# Reshaping a nanobody against thioredoxin, swap by swap

The target was a thioredoxin from Mycobacteriales: MVEAAAATFDAELQSSVPVLVDLWAPWCGPCRAMAPNLEKLAQQRAGRLKIVKLNVDQAPSSAARFHVQGIPLLVLHRDGREIGRLAGAVPLAQLQNWVDGQLSEVDR

The starting binder was a nanobody: QVQLVESGGGSVQPGGSLRLSCVVSGYTSDLYEVGWFRQVPGKGLEWVSGIELETGDTYYADSVKGRFTISQDNAKNTVYLQMNSLKPEDTAMYYCAAQDDSGYWSYRPQYWGKGTQVTVSS

Predicted complex (target, then binder):
């Protein structure tokens, strides 16, 4: 799992595997509840999925590109292009199913 | 209608202690969390600590963990930040902020106090 700075964010999206961006802030209770789920997903999908954390307070211009109205917001990318979004904290199983479903839809 | 009033700021030497208070008035049943942010002039806001009002669960930024303690006194509608082992780097304007239930989806806390200055210098 990678924490991105504003200067490095675009480079982090350039990856041979899909990139899941977590838009978060430390003051956000649901974001804190999601952190263990994201850590487990990163371990389970190592080498097949890259997770990039973007702190919206530290990189506001990068966060603004997503038109964020609320956090946590998960944005899935493939080949540098957004392919799906998931708003709000969800259980690990739902997170796993959503990510896998999005990647299966794009492969078809 | 929710108002947050901070107090307890001041000047202390390194290693000293201060306790900040945040009195919450205009209470609504929708408040979920009260917390503290700080700002050094010319820098962005930094989250410091938060307390979930219903559960009493507490959270801290890594930079203050072990030195600061957030607590609540529901009888006085007050949230406290006990700041121990203060360092010059802790010098900032400290703001109390609150989030309601819809704040799970908010980009920023909805309610803010006016701030109280904390200065740590010899």
């Amino acid at each position: 799992m990678v924490e991105a700075a504003a200067a490095t964010f675009d480079a982090e999206l350039q990856s041979s595997v899909p990139v899941l961006v977590d838009l978060w802030a430390p003051w956000c209770g649901p974001c804190r509840a999601m952190a263990p789920n994201l850590e487990k997903l990163a371990q389970q999908r190592a080498g097949r999925l890259k997770i990039v954390k973007l702190n919206v307070d530290q990189a506001p211009s990068s966060a603004a590109r997503f038109h964020v109205q609320g956090i946590p917001l998960l944005v899935l990318h493939r080949d540098g292009r957004e392919i799906g979004r998931l708003a709000g904290a969800v259980p690990l199983a739902q997170l796993q199913n959503w990510v896998d479903g999005q990647l299966s839809e794009v492969d078809r | 209608q929710v108002q947050l009033v901070e107090s307890g700021g001041g000047s202390v030497q390194p290693g000293g202690s201060l306790r900040l208070s945040c009195v919450v008035s205009g209470y609504t049943s929708d408040l979920y969390e009260v917390g503290w942010f700080r700002q050094v002039p010319g820098k962005g806001l930094e989250w410091v600590s938060g307390i979930e009002l219903e559960t009493g669960d507490t959270y801290y930024a890594d930079s203050v963990k072990g030195r600061f303690t957030i607590s609540q006194d529901n009888a006085k509608n007050t949230v406290y930040l006990q700041m121990n082992s203060l360092k010059p780097e802790d010098t900032a304007m400290y703001y109390c902020a609150a989030q309601d239930d819809s704040g799970y989806w908010s980009y920023r806390p909805q309610y803010w106090g006016k701030g109280t200055q904390v200065t740590v210098s010899s």

Residues are numbered sequentially along each chain, not by an antibody scheme.

The site on the target centered on Trp27 and Pro26 in a loop, Arg32 in the adjoining helix, and nearby loops carrying Val56 and Val68. The nanobody met it with framework residues and all three binding loops, CDR1 to CDR3. Every structure and every change in binding described here was computed, and none was checked by experiment.

Each mutant was compared with the template, meaning the best design up to that point.

## 1. Position 52

The first mutant put tyrosine in place of Glu52, a CDR2 residue that formed a salt bridge with target Arg32. It ranked worse than the template and was dropped. No reliable bound structure emerged, but the likely cost was the loss of a negative charge beside the arginine.

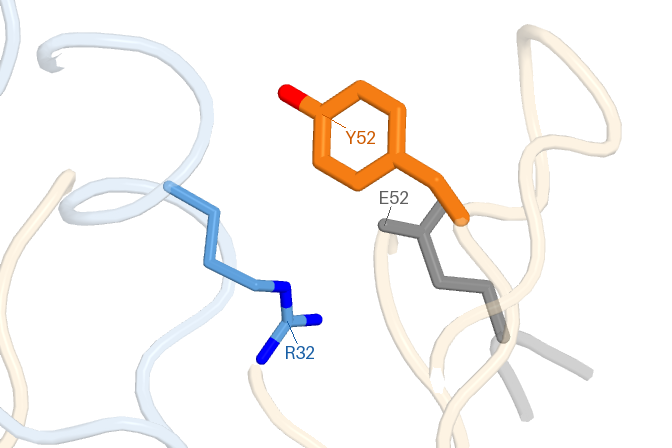
Tyrosine (orange) in place of Glu52 (gray), with target Arg32 (blue). Dashes in these pictures mark polar contacts in a single prediction; the text goes by what most predictions agree on, which may be fewer bonds.

## 2. Positions 59, 107 and 109

Alanine went in place of Tyr59, phenylalanine in place of Tyr107 and arginine in place of Pro109. Tyr59 had rested on target Arg32, and Pro109 on target Trp27. Tyr107 had touched the target's Val56 and Val68 and hydrogen-bonded to the Val56 backbone.

The mutant scored below the template, which stayed. Its placement on the target was uncertain. Lost packing may have contributed, though no single swap could be blamed.

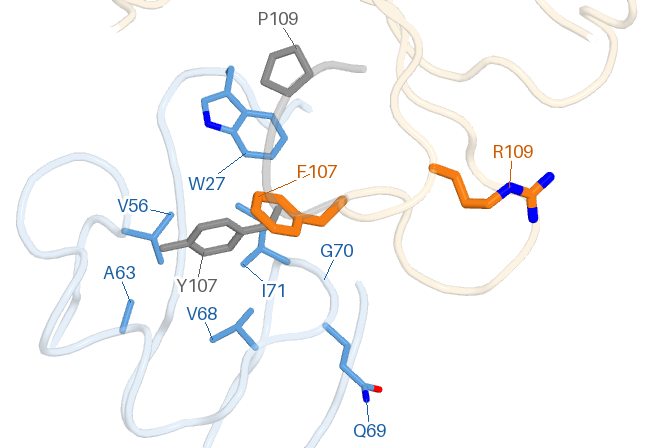
Phenylalanine in place of Tyr107 and arginine in place of Pro109, with target residues including Trp27, Val56 and Val68.

## 3. Positions 59, 104 and 109

Here arginine stood in place of Tyr59, Tyr104 and Pro109 alike. Tyr59 and Pro109 had lain against the target's Arg32 and Trp27, respectively, while Tyr104 had grazed its Pro30, Ile71 and Pro72.

The combination was predicted to be deleterious and was discarded. It gave no dependable complex, perhaps because so much positive charge suited neither the nonpolar surface nor target Arg32.

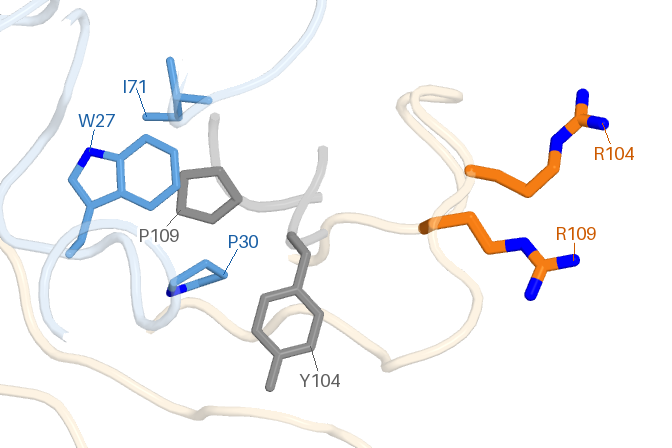
Arginine in place of Tyr104 and Pro109, overlaid on the template's pose, with target Trp27, Pro30 and Ile71.

## 4. Positions 33, 59 and 105

This mutant carried glutamine in place of both Glu33 and Tyr59, plus proline in place of Trp105. Glu33, in CDR1, had formed a salt bridge with target Arg32, which Tyr59 also touched. Trp105 had brushed the target's Gln69, Gly70 and Ile71.

It was inferior by the score, leaving the template unchanged, and its contacts could not be trusted. Glutamine lacks glutamate's charge and proline restricts the backbone, so there was more than one plausible cause.

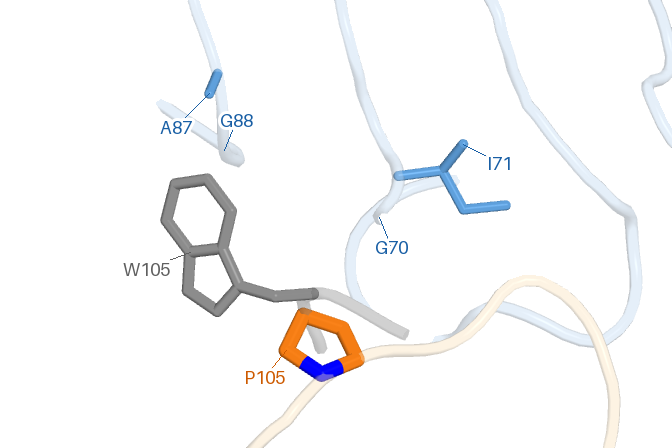
Proline in place of Trp105, with target Gly70, Ile71, Ala87 and Gly88.

## 5. Position 104

Aspartate went in place of Tyr104, the CDR3 residue in faint contact with target Pro30, Ile71 and Pro72. The swap ranked worse and was not kept. The binding geometry was unresolved, but a charged group would probably pay to shed its water beside those nonpolar residues.

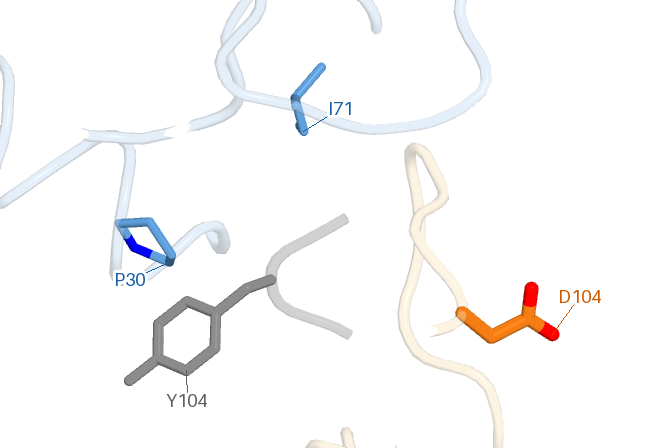
Aspartate in place of Tyr104, overlaid on the template's pose, with target Pro30 and Ile71.

## 6. Positions 28, 55 and 106

The swaps were isoleucine in place of Thr28, serine in place of Thr55 and methionine in place of Ser106. Neither threonine had a lasting contact, and Ser106 had only skimmed target Trp27, Gln69, Gly70 and Ile71.

Together they were predicted to be neutral, so the template stood. Met106 lightly touched the same target residues apart from Ile71, and the other two positions stayed out of contact. The changes were apparently too peripheral to matter much.

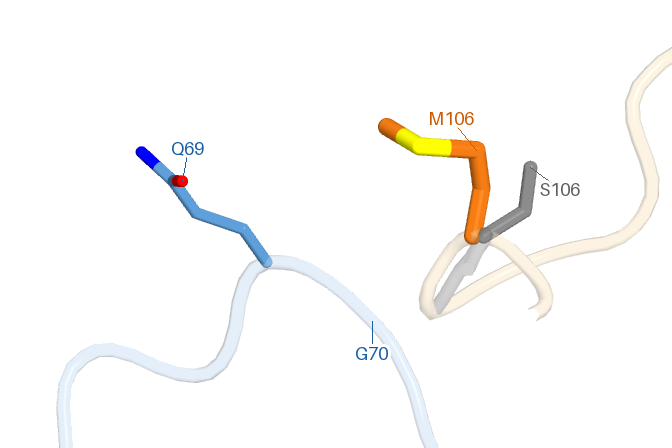
Methionine in place of Ser106, with target Gln69 and Gly70.

## 7. Position 107

Leucine went in place of Tyr107, which had hydrogen-bonded to the backbone of target Val56 and leaned on that residue and Val68. The mutant scored above the template and replaced it.

Leu107 nestled against target Val68 and Ile71. The hydrogen bond was gone, as was the packing of binder Gln99 against target Trp27. A compact, branched side chain probably fitted this aliphatic patch well enough to outweigh both losses.

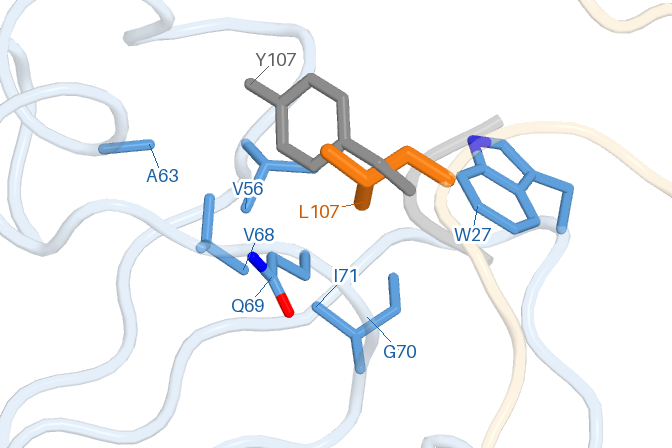
Leucine in place of Tyr107, with target residues including Val56, Val68 and Ile71.

## 8. Position 104

Next came isoleucine in place of Tyr104. In the new template, this tyrosine lay against target Gly70, Ile71, Pro72, Ala87 and Gly88 and hydrogen-bonded to the Gly70 backbone.

The mutant ranked about level and was not adopted. Ile104 kept the packing except at target Pro72 and lost the hydrogen bond, suggesting that neither the ring nor its hydroxyl was essential.

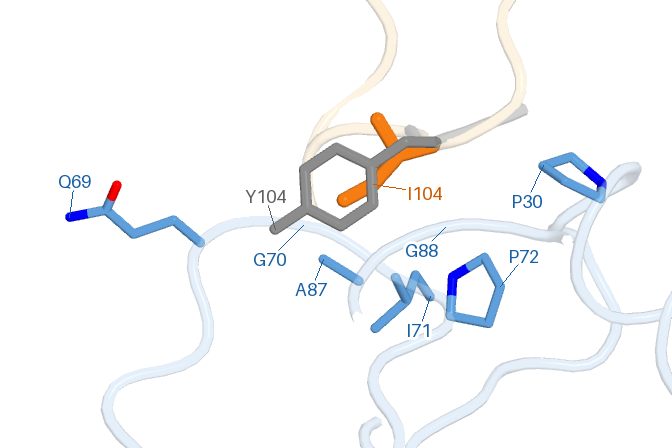
Isoleucine in place of Tyr104, with target residues including Gly70, Ile71, Pro72, Ala87 and Gly88.

## 9. Positions 99 and 108

This mutant paired asparagine in place of Gln99 with leucine in place of Arg108. Neither CDR3 residue touched the target consistently in the template.

The pair was predicted to be beneficial, and both swaps joined the template. The new residues made no steady contact either, so the interface did not explain the gain. An effect on loop shape or overall charge was possible.

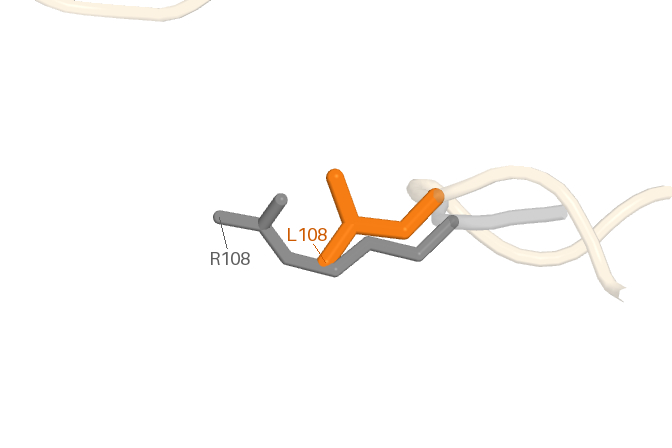
Leucine in place of Arg108, with no target residue near enough to draw.

## 10. Position 33

Isoleucine was tried in place of Glu33, a salt-bridge partner of target Arg32. The result scored far below the template and was set aside. No convincing complex was found. A hydrocarbon side chain cannot pair with arginine's charge, making the lost salt bridge the likeliest cause.

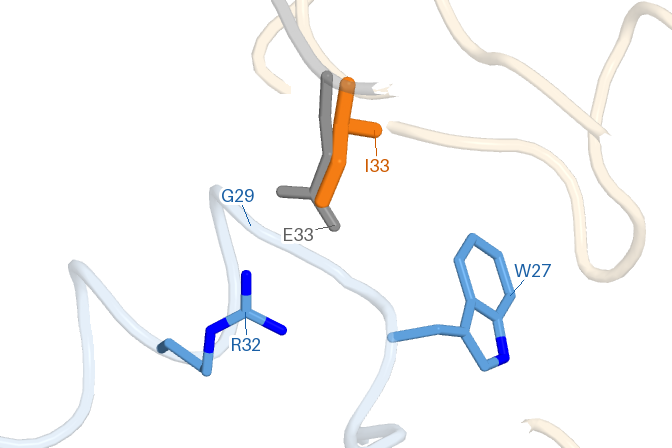
Isoleucine in place of Glu33, with target Trp27, Gly29 and Arg32.

## 11. Positions 33 and 105

Aspartate went in place of Glu33, and tyrosine in place of Trp105. Glu33 had paired with target Arg32. Trp105 by now covered target Trp27, Cys28, Gly29 and Pro30, and its backbone hydrogen-bonded to that of target Ile71.

This mutant ranked worse, and neither swap was kept. Asp33 retained the salt bridge, while Tyr105 retained everything but the contact with target Gly29. The shorter acid may have reached its partner less comfortably, or the smaller ring may have covered less surface.

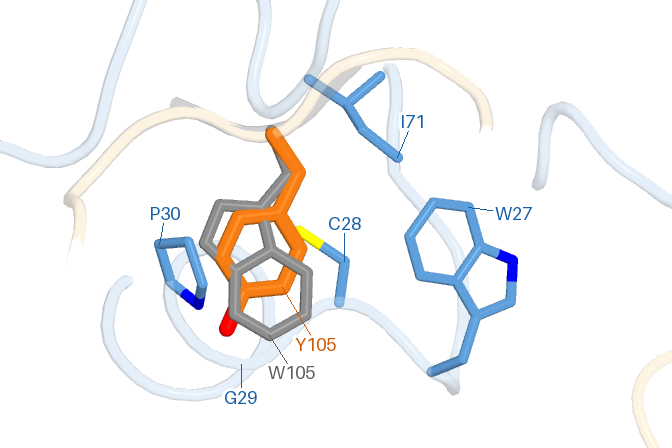
Tyrosine in place of Trp105, with target Trp27, Cys28, Gly29, Pro30 and Ile71.

## 12. Positions 104 and 107

Tryptophan stood in place of both Tyr104 and Leu107. Tyr104 had contacted target Gly70, Ile71, Ala87 and Gly88, with a hydrogen bond to the Gly70 backbone. Leu107 had sat against target Val68 and Ile71.

By the score the mutant was far inferior, and the template held. It could not be placed with confidence. Both positions bordered target Ile71, so one or both bulky rings may have crowded that surface.

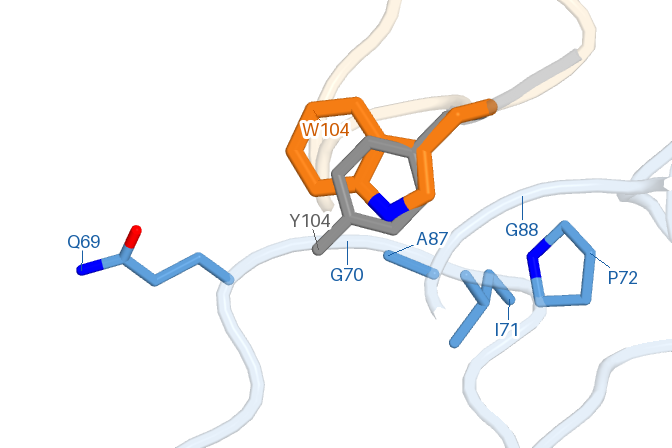
Tryptophan in place of Tyr104, with target residues including Gly70, Ile71, Ala87 and Gly88.

## 13. Position 103

Leucine went in place of Gly103, whose backbone hydrogen-bonded to that of target Ala89. The swap was superior by the score and entered the template. Leu103 preserved the bond and laid its side chain against the same alanine, a nonpolar contact that plausibly supplied the gain.

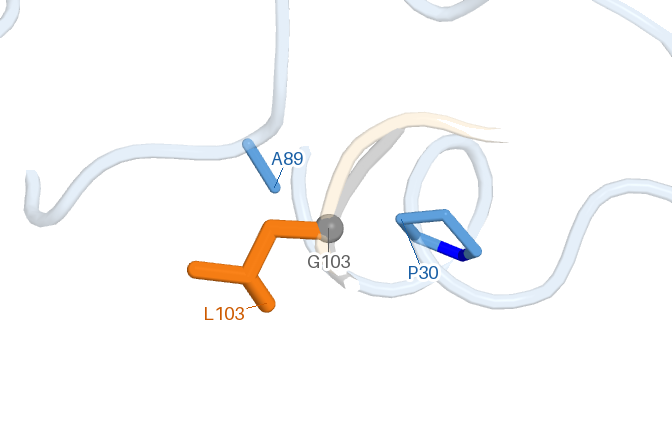
Leucine in place of Gly103, with target Pro30 and Ala89.

## 14. Positions 100, 104 and 105

This mutant combined glutamate in place of Asp100, serine in place of Tyr104 and tyrosine in place of Trp105. Asp100 had no stable contact. Tyr104 had touched target Gly70 through Pro72, Ala87 and Gly88, bonding to the Gly70 backbone. Trp105 had spanned target Trp27 through Pro30 and shared a backbone hydrogen bond with target Ile71.

The trio ranked better and became the template. Tyr105 kept the tryptophan's contacts, Ser104 only grazed the target, and Glu100 stayed clear. Elsewhere, binder Glu33 gained a hydrogen bond to the backbone of target Gly29, and binder Pro109 regained contact with target Trp27. The binder's Tyr32 and Leu103 stopped packing against target Gly29 and Ala89, respectively.

The binder seemed to have settled differently, though no swap could take individual credit. Tyr105 had also appeared in mutant 11, hinting that the trouble there lay with Asp33 or the surrounding sequence.

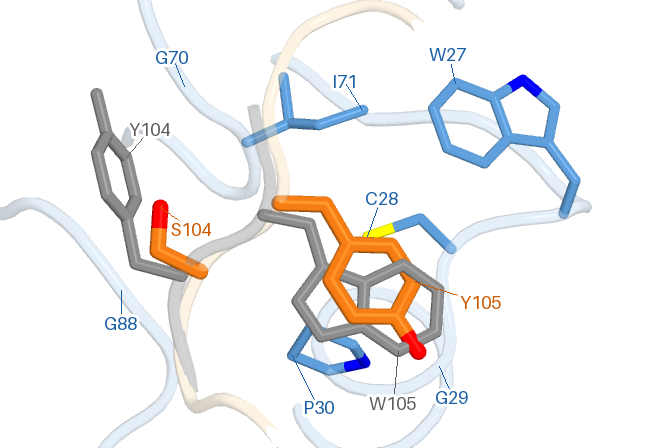
Tyrosine in place of Trp105 and serine in place of Tyr104, with target Trp27 through Pro30, Gly70, Ile71 and Gly88.

## 15. Position 106

Glutamate went in place of Ser106, which lightly touched target Trp27, Gln69, Gly70 and Ile71. The swap was predicted to be strongly deleterious and was dropped.

Glu106 still brushed all of these but Ile71, so the contacts hardly explained so large a fall. Since methionine had been tolerated in mutant 6, charge was a likelier cause than size.

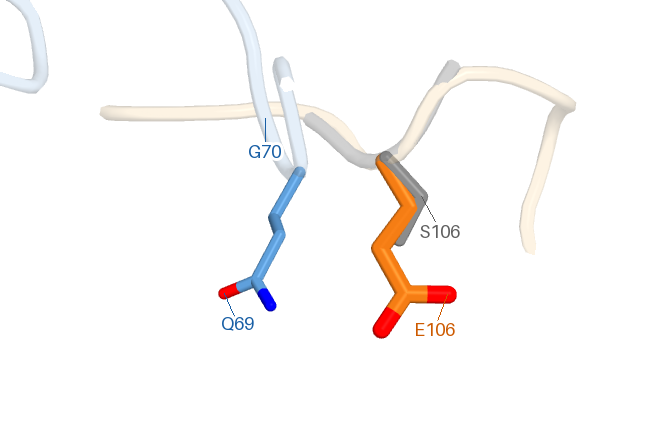
Glutamate in place of Ser106, with target Gln69 and Gly70.

## 16. Position 105

Glutamine went in place of Tyr105, which lay across target Trp27 through Pro30 and made a backbone hydrogen bond with target Ile71. The mutant ranked far worse and was not kept.

No trustworthy bound arrangement emerged. Glutamine could in principle make the same backbone bond, so the missing aromatic ring was the probable cause.

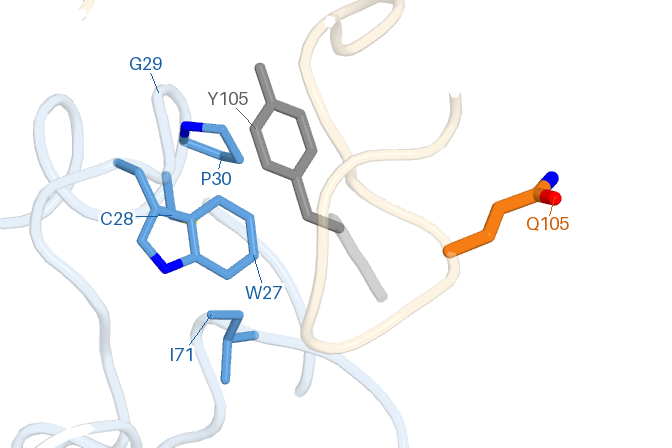
Glutamine in place of Tyr105, overlaid on the template's pose, with target Trp27 through Pro30 and Ile71.

## The resulting design

The best design overall was mutant 14: QVQLVESGGGSVQPGGSLRLSCVVSGYTSDLYEVGWFRQVPGKGLEWVSGIELETGDTYYADSVKGRFTISQDNAKNTVYLQMNSLKPEDTAMYYCAANEDSLSYSLLPQYWGKGTQVTVSS

It ranked far better than the starting nanobody, and its interface was predicted with confidence. All its new residues lay in CDR3: Asn99, Glu100, Leu103, Ser104, Tyr105, Leu107 and Leu108.

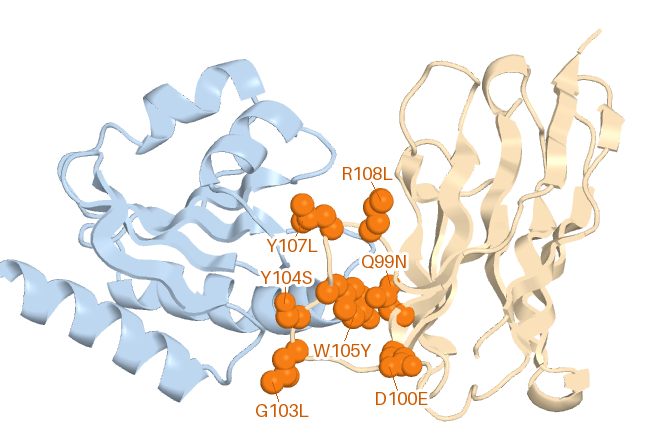
The whole final complex, with the target pale blue, the binder pale orange and side chains that differ from the start as orange spheres.

## What this target wants from a binder

Around target Arg32, the predictions favored glutamates at binder positions 33 and 52, with Tyr59 alongside. Target Trp27 was enclosed by the binder's Phe37, Trp47 and Pro109, though neither these nor Tyr59 were tested individually.

In CDR3, they favored an aromatic ring at 105, tyrosine or tryptophan, over target Trp27 through Pro30, and leucine at 107 against target Val68 and Ile71. Backbone hydrogen bonds from binder positions 103 and 105 tied the loop to target Ala89 and Ile71, with leucine preferred to glycine at 103. Position 104 accepted tyrosine, isoleucine or, alongside other swaps, serine.

The predictions argued against removing either acid beside target Arg32, losing the ring at binder position 105, or putting an acid at 104 or 106. Added arginines across the interface and paired tryptophans at 104 and 107 were also disfavored, although only as combinations.